# Reading a nanobody interface, one swap at a time

The starting design is a nanobody (VHH) that sits against a helical surface and nearby strands and loops of its target, the UPF0102 protein H7X92_10455 from Hyphomicrobiales.

Target sequence: MKAERRKNYKSGVDAEAHAAQTLACNGYTILNRRYKTPAGEIDLVVSRGDELGFVEVKKRRSLEEAAWSITERQQRRIIDAASYWMQNFPDQGAQSITFDAVFVCPGQPPEHVVDAFRLF

Starting design: DVQLVESGGGLVQPGGSLRLSCAASESLTSINIMAWYRQGPGEQRELVAVIFAGNFMLYADSVKGRFTISRDNAKNMVYLLMSNLRPEDTAVYYCNRFGGEPWGQGTQVTVSS

Modelled complex:
């Protein structure tokens, strides 16, 4: 009873923890969680090989509430915050930089979307 | 506001190269994100390349592998090295801080045989 309840609570309680776990299972290293900058907080900073990702974690009620929830204002905040991170952690050897999202929906596995938005 | 002066444009044949320069009136070390934009005839101004602090760089798909953005903080300069130029690269090129205003005069690049 307790073990099953704890599993259920764990799976439904912390979207950022689910996102981090999913990324780690897919071979990403979690460099930072909730990294604070003058431009706001970055939910997750991750790397995998030469990839550097700045990840926004989004909760949603269903899969139909998909990727459109990252507004232009949020995109600008994330870009500015990433630049502060890059200033503090220069020369990480990255060959690509992405701005990703992880969508967390109750009862579903988290969905990692690489390049959820692009500057171009 | 930082004053920015673009130079290095000109007439070049397809397949040719140019290096654009952007001179800043203030130290670039205080400007985290610098960018090159371009505006072709009858077109909207579009982002071409971005350079972040720490020498991280991003490019528009149309120029990847052909253009290289760089900055020299000691000289207060931002550069755009353009190679394998195509007629569709013809535009007035501008540099600015990312998302910034106002705009300078730009520098004309014309790719024509």

Numbering is sequential along each chain and follows no antibody scheme. The binder's Ile33 (CDR1), Phe52 and Ala53 (CDR2) meet the target's helical face of Ile79, Ser83, Met86 and Gln87. Binder Phe56 and Leu58 (CDR2) reach target Ile97, while framework Leu47 and Ala60 rest against target Phe120. Binder Phe98 (CDR3) spans target Ile79 and Leu119.

All structures and outcomes here are computed predictions, not laboratory measurements.

## Ile33 to Trp

Q: Binder Ile33 lies against target Ser83. What happens when it becomes tryptophan?

A: The predicted effect is strongly negative. The binder has no reliable pose, perhaps because the bulky indole cannot fit beside the helix.

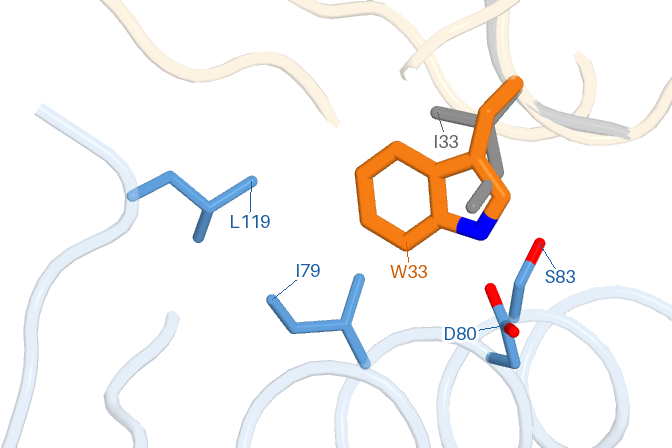
Ile33 to Trp is overlaid on the earlier pose, with the old side chain gray, the new one orange, and target Ile79, Asp80, Ser83 and Leu119 blue. The close-ups each come from a single predicted structure, whose polar contacts are dashed; only those that persist from model to model count as bonds in the text.

## Ala53 to Thr

Q: Binder Ala53 touches target Gln87. How does threonine fare there?

A: It is predicted to diminish binding sharply. The binder's placement becomes uncertain, and threonine's hydroxyl or its branch close to the backbone may be responsible.

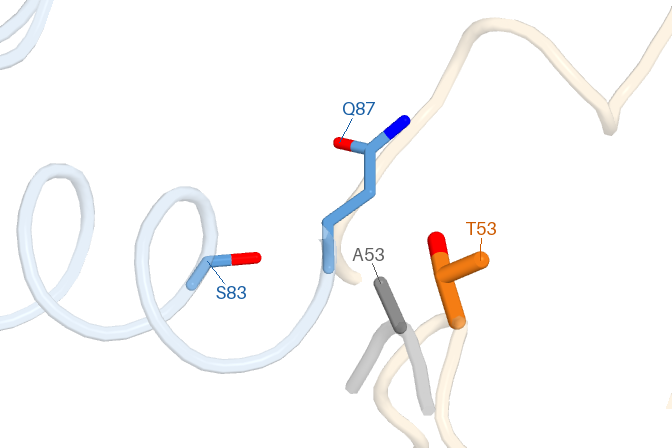
Ala53 to Thr is shown with target Ser83 and Gln87.

## Phe52 to Ala

Q: Binder Phe52 covers target Ile79, Ser83 and Met86. What follows from swapping it for alanine?

A: A large predicted loss follows, with no dependable pose. A methyl group probably cannot replace the broad nonpolar surface that the ring lays on the helix.

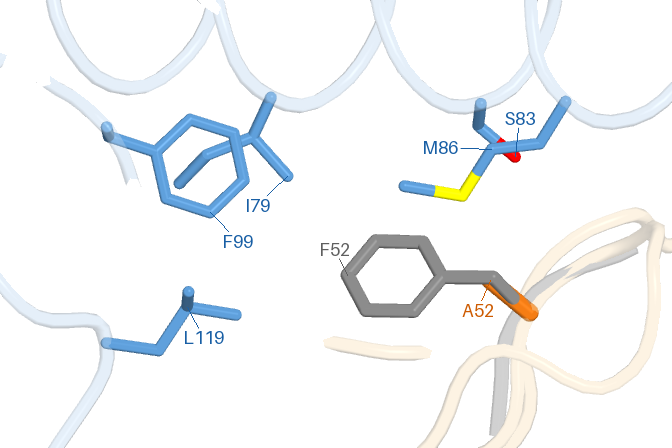
Phe52 to Ala is overlaid on the earlier pose, near target Ile79, Ser83 and Met86.

## Gly54 to Arg

Q: Binder Gly54, in CDR2, grazes target Met86, Pro90 and Asp91. What does arginine do here?

A: It is predicted to destabilize the complex greatly, leaving the docking unresolved. The loop may need glycine's small size or its unusual backbone freedom.

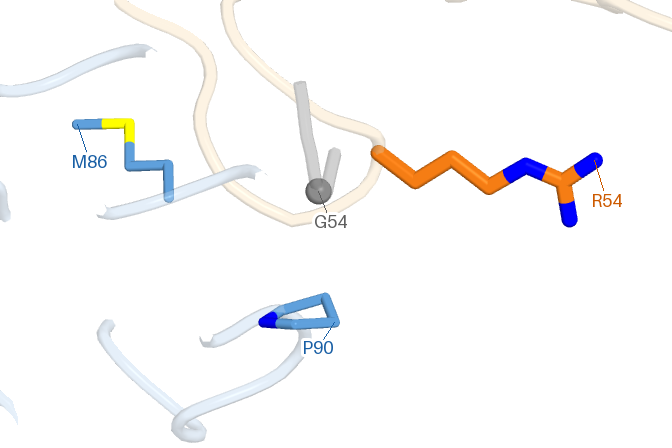
Gly54 to Arg is overlaid on the earlier pose, beside target Met86 and Pro90.

## Asn32 to Gly

Q: Binder Asn32, in CDR1, brushes target Ser83 and Tyr84. How does a design with glycine compare?

A: It is expected to be a much weaker binder, and it has no clear pose. The faint original contacts do not explain this, though glycine may make the loop too flexible.

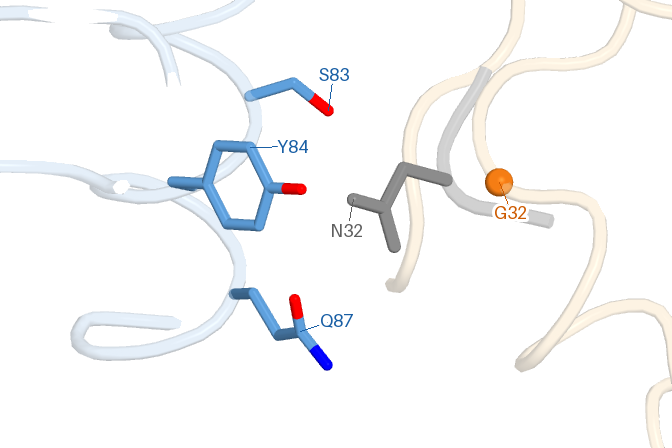
Asn32 to Gly is overlaid on the earlier pose, with target Ser83, Tyr84 and Gln87.

## Val50 to Tyr

Q: Binder Val50, in CDR2, lightly touches target Leu119 and Phe120. What is the effect of tyrosine?

A: The predicted effect is very negative. No trustworthy arrangement emerges, possibly because the large ring crowds the target's C-terminal residues.

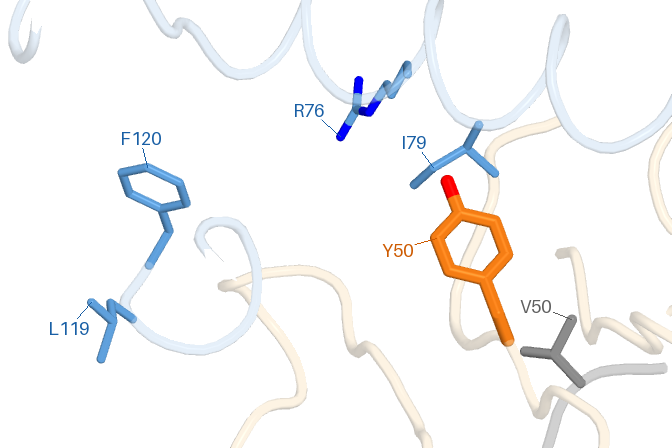
Val50 to Tyr is shown with target Arg76, Ile79, Leu119 and Phe120.

## Met34 to Leu

Q: Binder Met34, in CDR1, makes no consistent contact with the target. Does changing it to leucine matter?

A: Yes, the swap is predicted to boost binding. Leu34 also lacks a lasting target contact, and binder Phe52 loses its contact with target Ile79, so the contacts do not explain the gain. Leucine may help position the loop from within the nanobody. This becomes the best design so far, and Leu34 is carried forward.

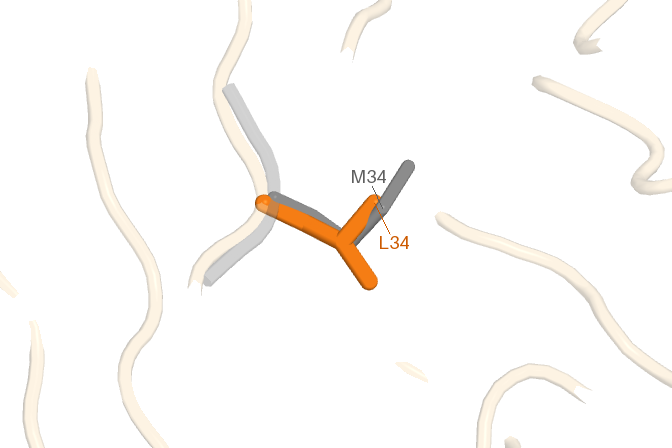
Met34 to Leu is shown, with no target residue close enough to draw.

## Ile33 to Val

Q: In the best design so far, binder Ile33 contacts target Ile79 and Ser83. What if it becomes valine, one carbon smaller?

A: There is a large predicted loss, and the pose is uncertain. Isoleucine's extra carbon may be needed to fill the space against the helix.

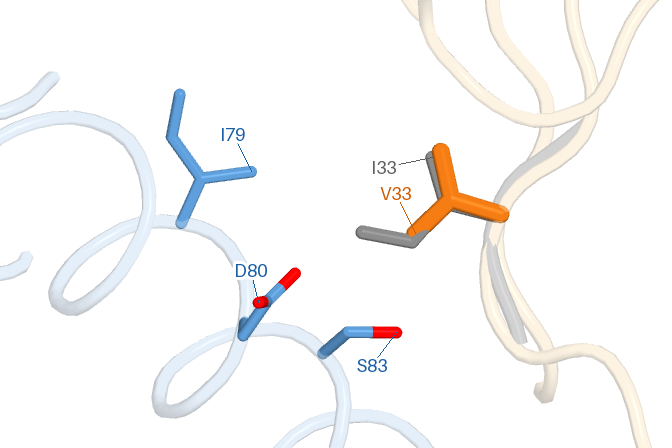
Ile33 to Val is overlaid on the earlier pose, near target Ile79, Asp80 and Ser83.

## Ile33 to His

Q: How does histidine do in place of binder Ile33, against the same target Ile79 and Ser83?

A: It is predicted to destabilize the complex severely, with no reliable placement. Together, the tryptophan, valine and histidine results suggest a site sensitive to both shape and nonpolar character.

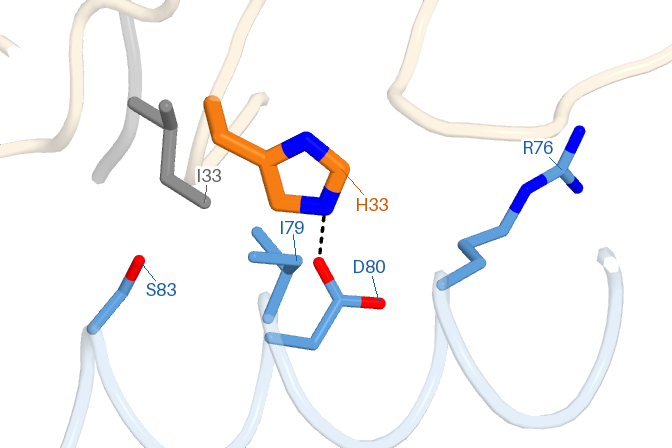
Ile33 to His is shown with target Arg76, Ile79, Asp80 and Ser83.

## Ala53 to Thr, alongside Leu34

Q: Binder Ala53 still rests on target Gln87. What does threonine do now that the binder carries Leu34?

A: This design is again expected to be a far weaker binder, without a settled pose. The repeat suggests a local mismatch that Leu34 does not relieve.

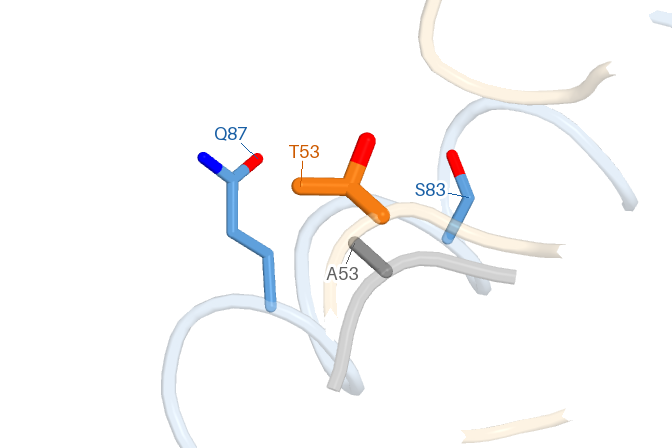
Ala53 to Thr is shown beside target Ser83 and Gln87.

## Ala53 to Phe

Q: What happens when binder Ala53, next to target Gln87, becomes phenylalanine?

A: The predicted effect is positive. Phe53 lies against target Ser83, Tyr84 and Gln87, and its backbone hydrogen-bonds to that serine. Binder Asn32 gains hydrogen bonds to target Asp80 and Ser83. In exchange, binder Gly54 loses a backbone hydrogen bond with target Asp91, and binder Phe56 leaves target Leu52 and Pro90.

The flat ring probably covers the helix well, which suggests that threonine's trouble is branching or polarity more than size. Phe53 joins Leu34 in the best design so far.

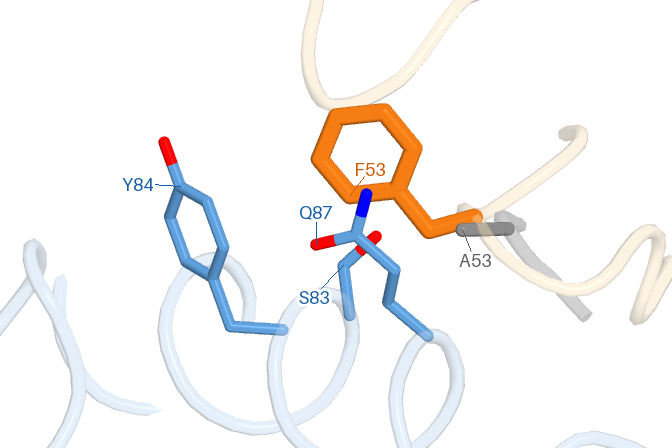
Ala53 to Phe is shown with target Ser83, Tyr84 and Gln87.

## Tyr59 to Asp

Q: Binder Tyr59, in CDR2, makes only glancing contact with target Phe120. How does aspartate fare?

A: It is predicted to diminish binding greatly, and the binder cannot be placed with confidence. A charge may be unwelcome near this nonpolar patch, or the tyrosine may support the nanobody's own fold.

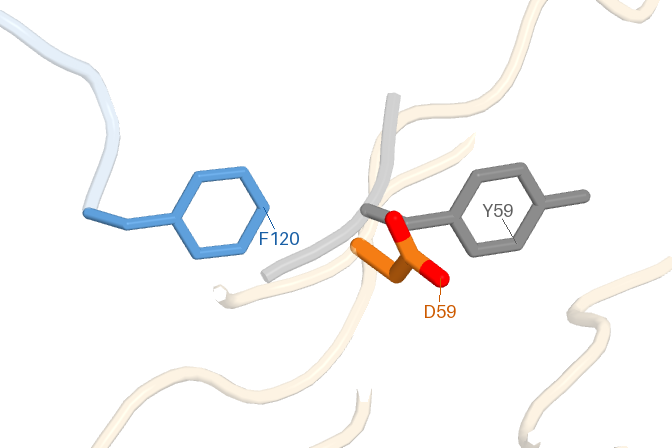
Tyr59 to Asp is shown with target Phe120.

## Gly54 to Val

Q: Binder Gly54 now skims target Met86, Gln87 and Pro90. What does valine bring?

A: It brings a large predicted loss. Val54 finds no stable target contact. Binder Asn32 loses hydrogen bonds to target Asp80 and Ser83, although the backbone of binder Gly99 gains one to target Arg76. As with arginine, a side chain here may distort the loop and shift the binder.

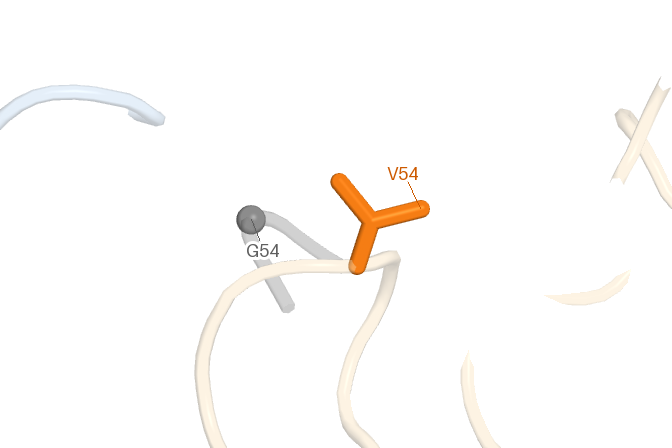
Gly54 to Val is shown with the old binder laid onto the new pose and no target residue close enough to draw.

## Leu58 to Met

Q: Binder Leu58 sits against target Ile97 and Phe120. How does methionine compare?

A: It is predicted to stabilize the complex. Met58 keeps those contacts and also reaches target Phe99. Binder Val50 settles against target Phe120, and binder Phe56 regains target Pro90 while leaving target Ala94. The longer, unbranched chain probably extends further into this hydrophobic patch. Met58 is carried forward with Leu34 and Phe53.

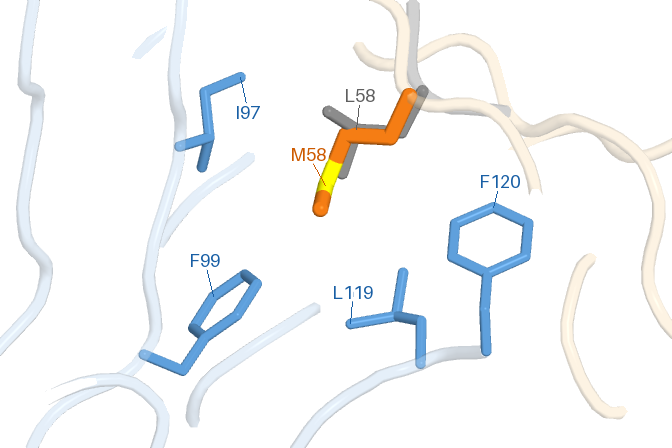
Leu58 to Met is shown with target Ile97, Phe99, Leu119 and Phe120.

## Phe52 to Tyr

Q: Binder Phe52 now contacts target Ser83 and Met86. What is the effect of tyrosine, which adds a hydroxyl?

A: The predicted effect is strongly negative, and no firm pose remains. The hydroxyl may be forced into tight, nonpolar surroundings. Alongside the alanine result, this suggests a need for a plain aromatic ring.

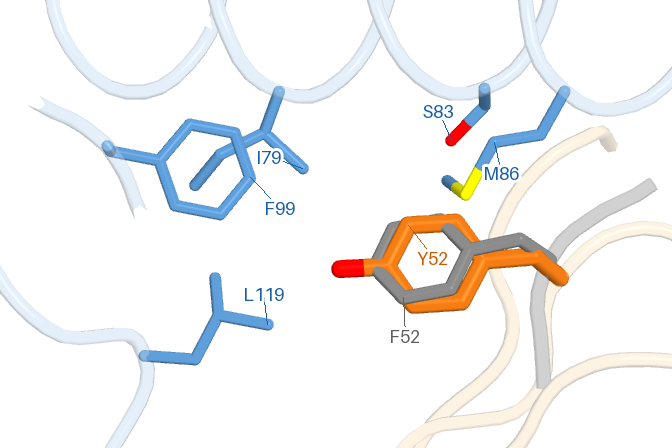
Phe52 to Tyr is shown with target Ile79, Ser83, Met86, Phe99 and Leu119.

## Asn32 to Leu

Q: Binder Asn32 hydrogen-bonds to the backbone of target Asp80 and to target Ser83, and leans on target Tyr84. What happens with leucine?

A: Predicted binding is essentially unchanged, and the swap is not kept. Leu32 retains its backbone hydrogen bond to target Ser83 and touches target Asp80 and Tyr84, while binder Phe53 loses contact with that tyrosine. Packing may offset the lost side-chain hydrogen bonds, something glycine could not supply.

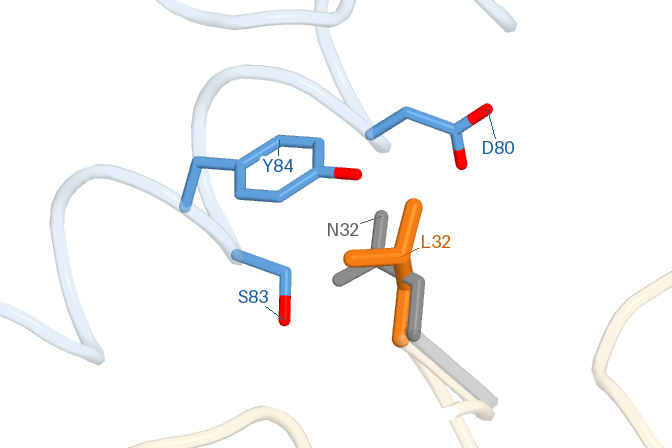
Asn32 to Leu is shown with target Asp80, Ser83 and Tyr84.

## What this target wants from a binder

The best design overall combines Met34 to Leu, Ala53 to Phe and Leu58 to Met. It has a confidently modelled interface and is expected to be a much stronger binder than the starting design.

Final design: DVQLVESGGGLVQPGGSLRLSCAASESLTSINILAWYRQGPGEQRELVAVIFFGNFMMYADSVKGRFTISRDNAKNMVYLLMSNLRPEDTAVYYCNRFGGEPWGQGTQVTVSS

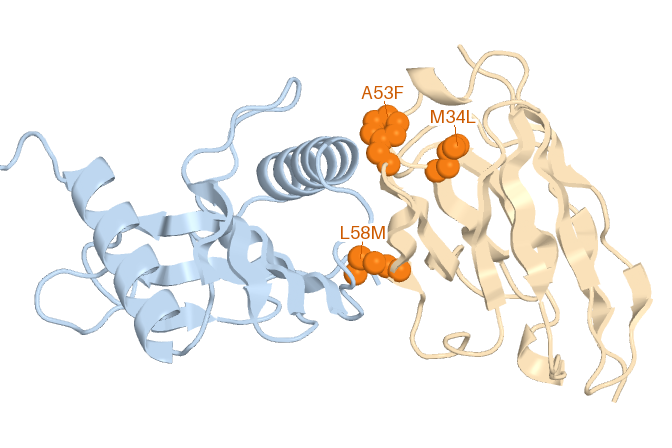
The whole final complex is shown with the target pale blue, the binder pale orange and the side chains that differ from the start as orange spheres.

The predictions favor a closely fitted, largely nonpolar surface. Against the target helix, they favor isoleucine at binder position 33 and phenylalanine at 52 and 53. Binder position 32 accepts asparagine or leucine, both with a backbone hydrogen bond to target Ser83. Against target Ile97, Phe99 and Phe120, flexible methionine is preferred at binder position 58. Binder Leu47, Val50, Phe56, Ala60 and Phe98 complete the modelled interface, though of these only Val50 is tested by a swap.

Binder residues with little or no target contact matter too: the predictions favor leucine at 34, glycine at 54 and tyrosine over aspartate at 59. They argue against glycine at 32, a smaller or aromatic residue at 33, tyrosine at 50, removing or hydroxylating the ring at 52, threonine at 53, and arginine or valine at 54.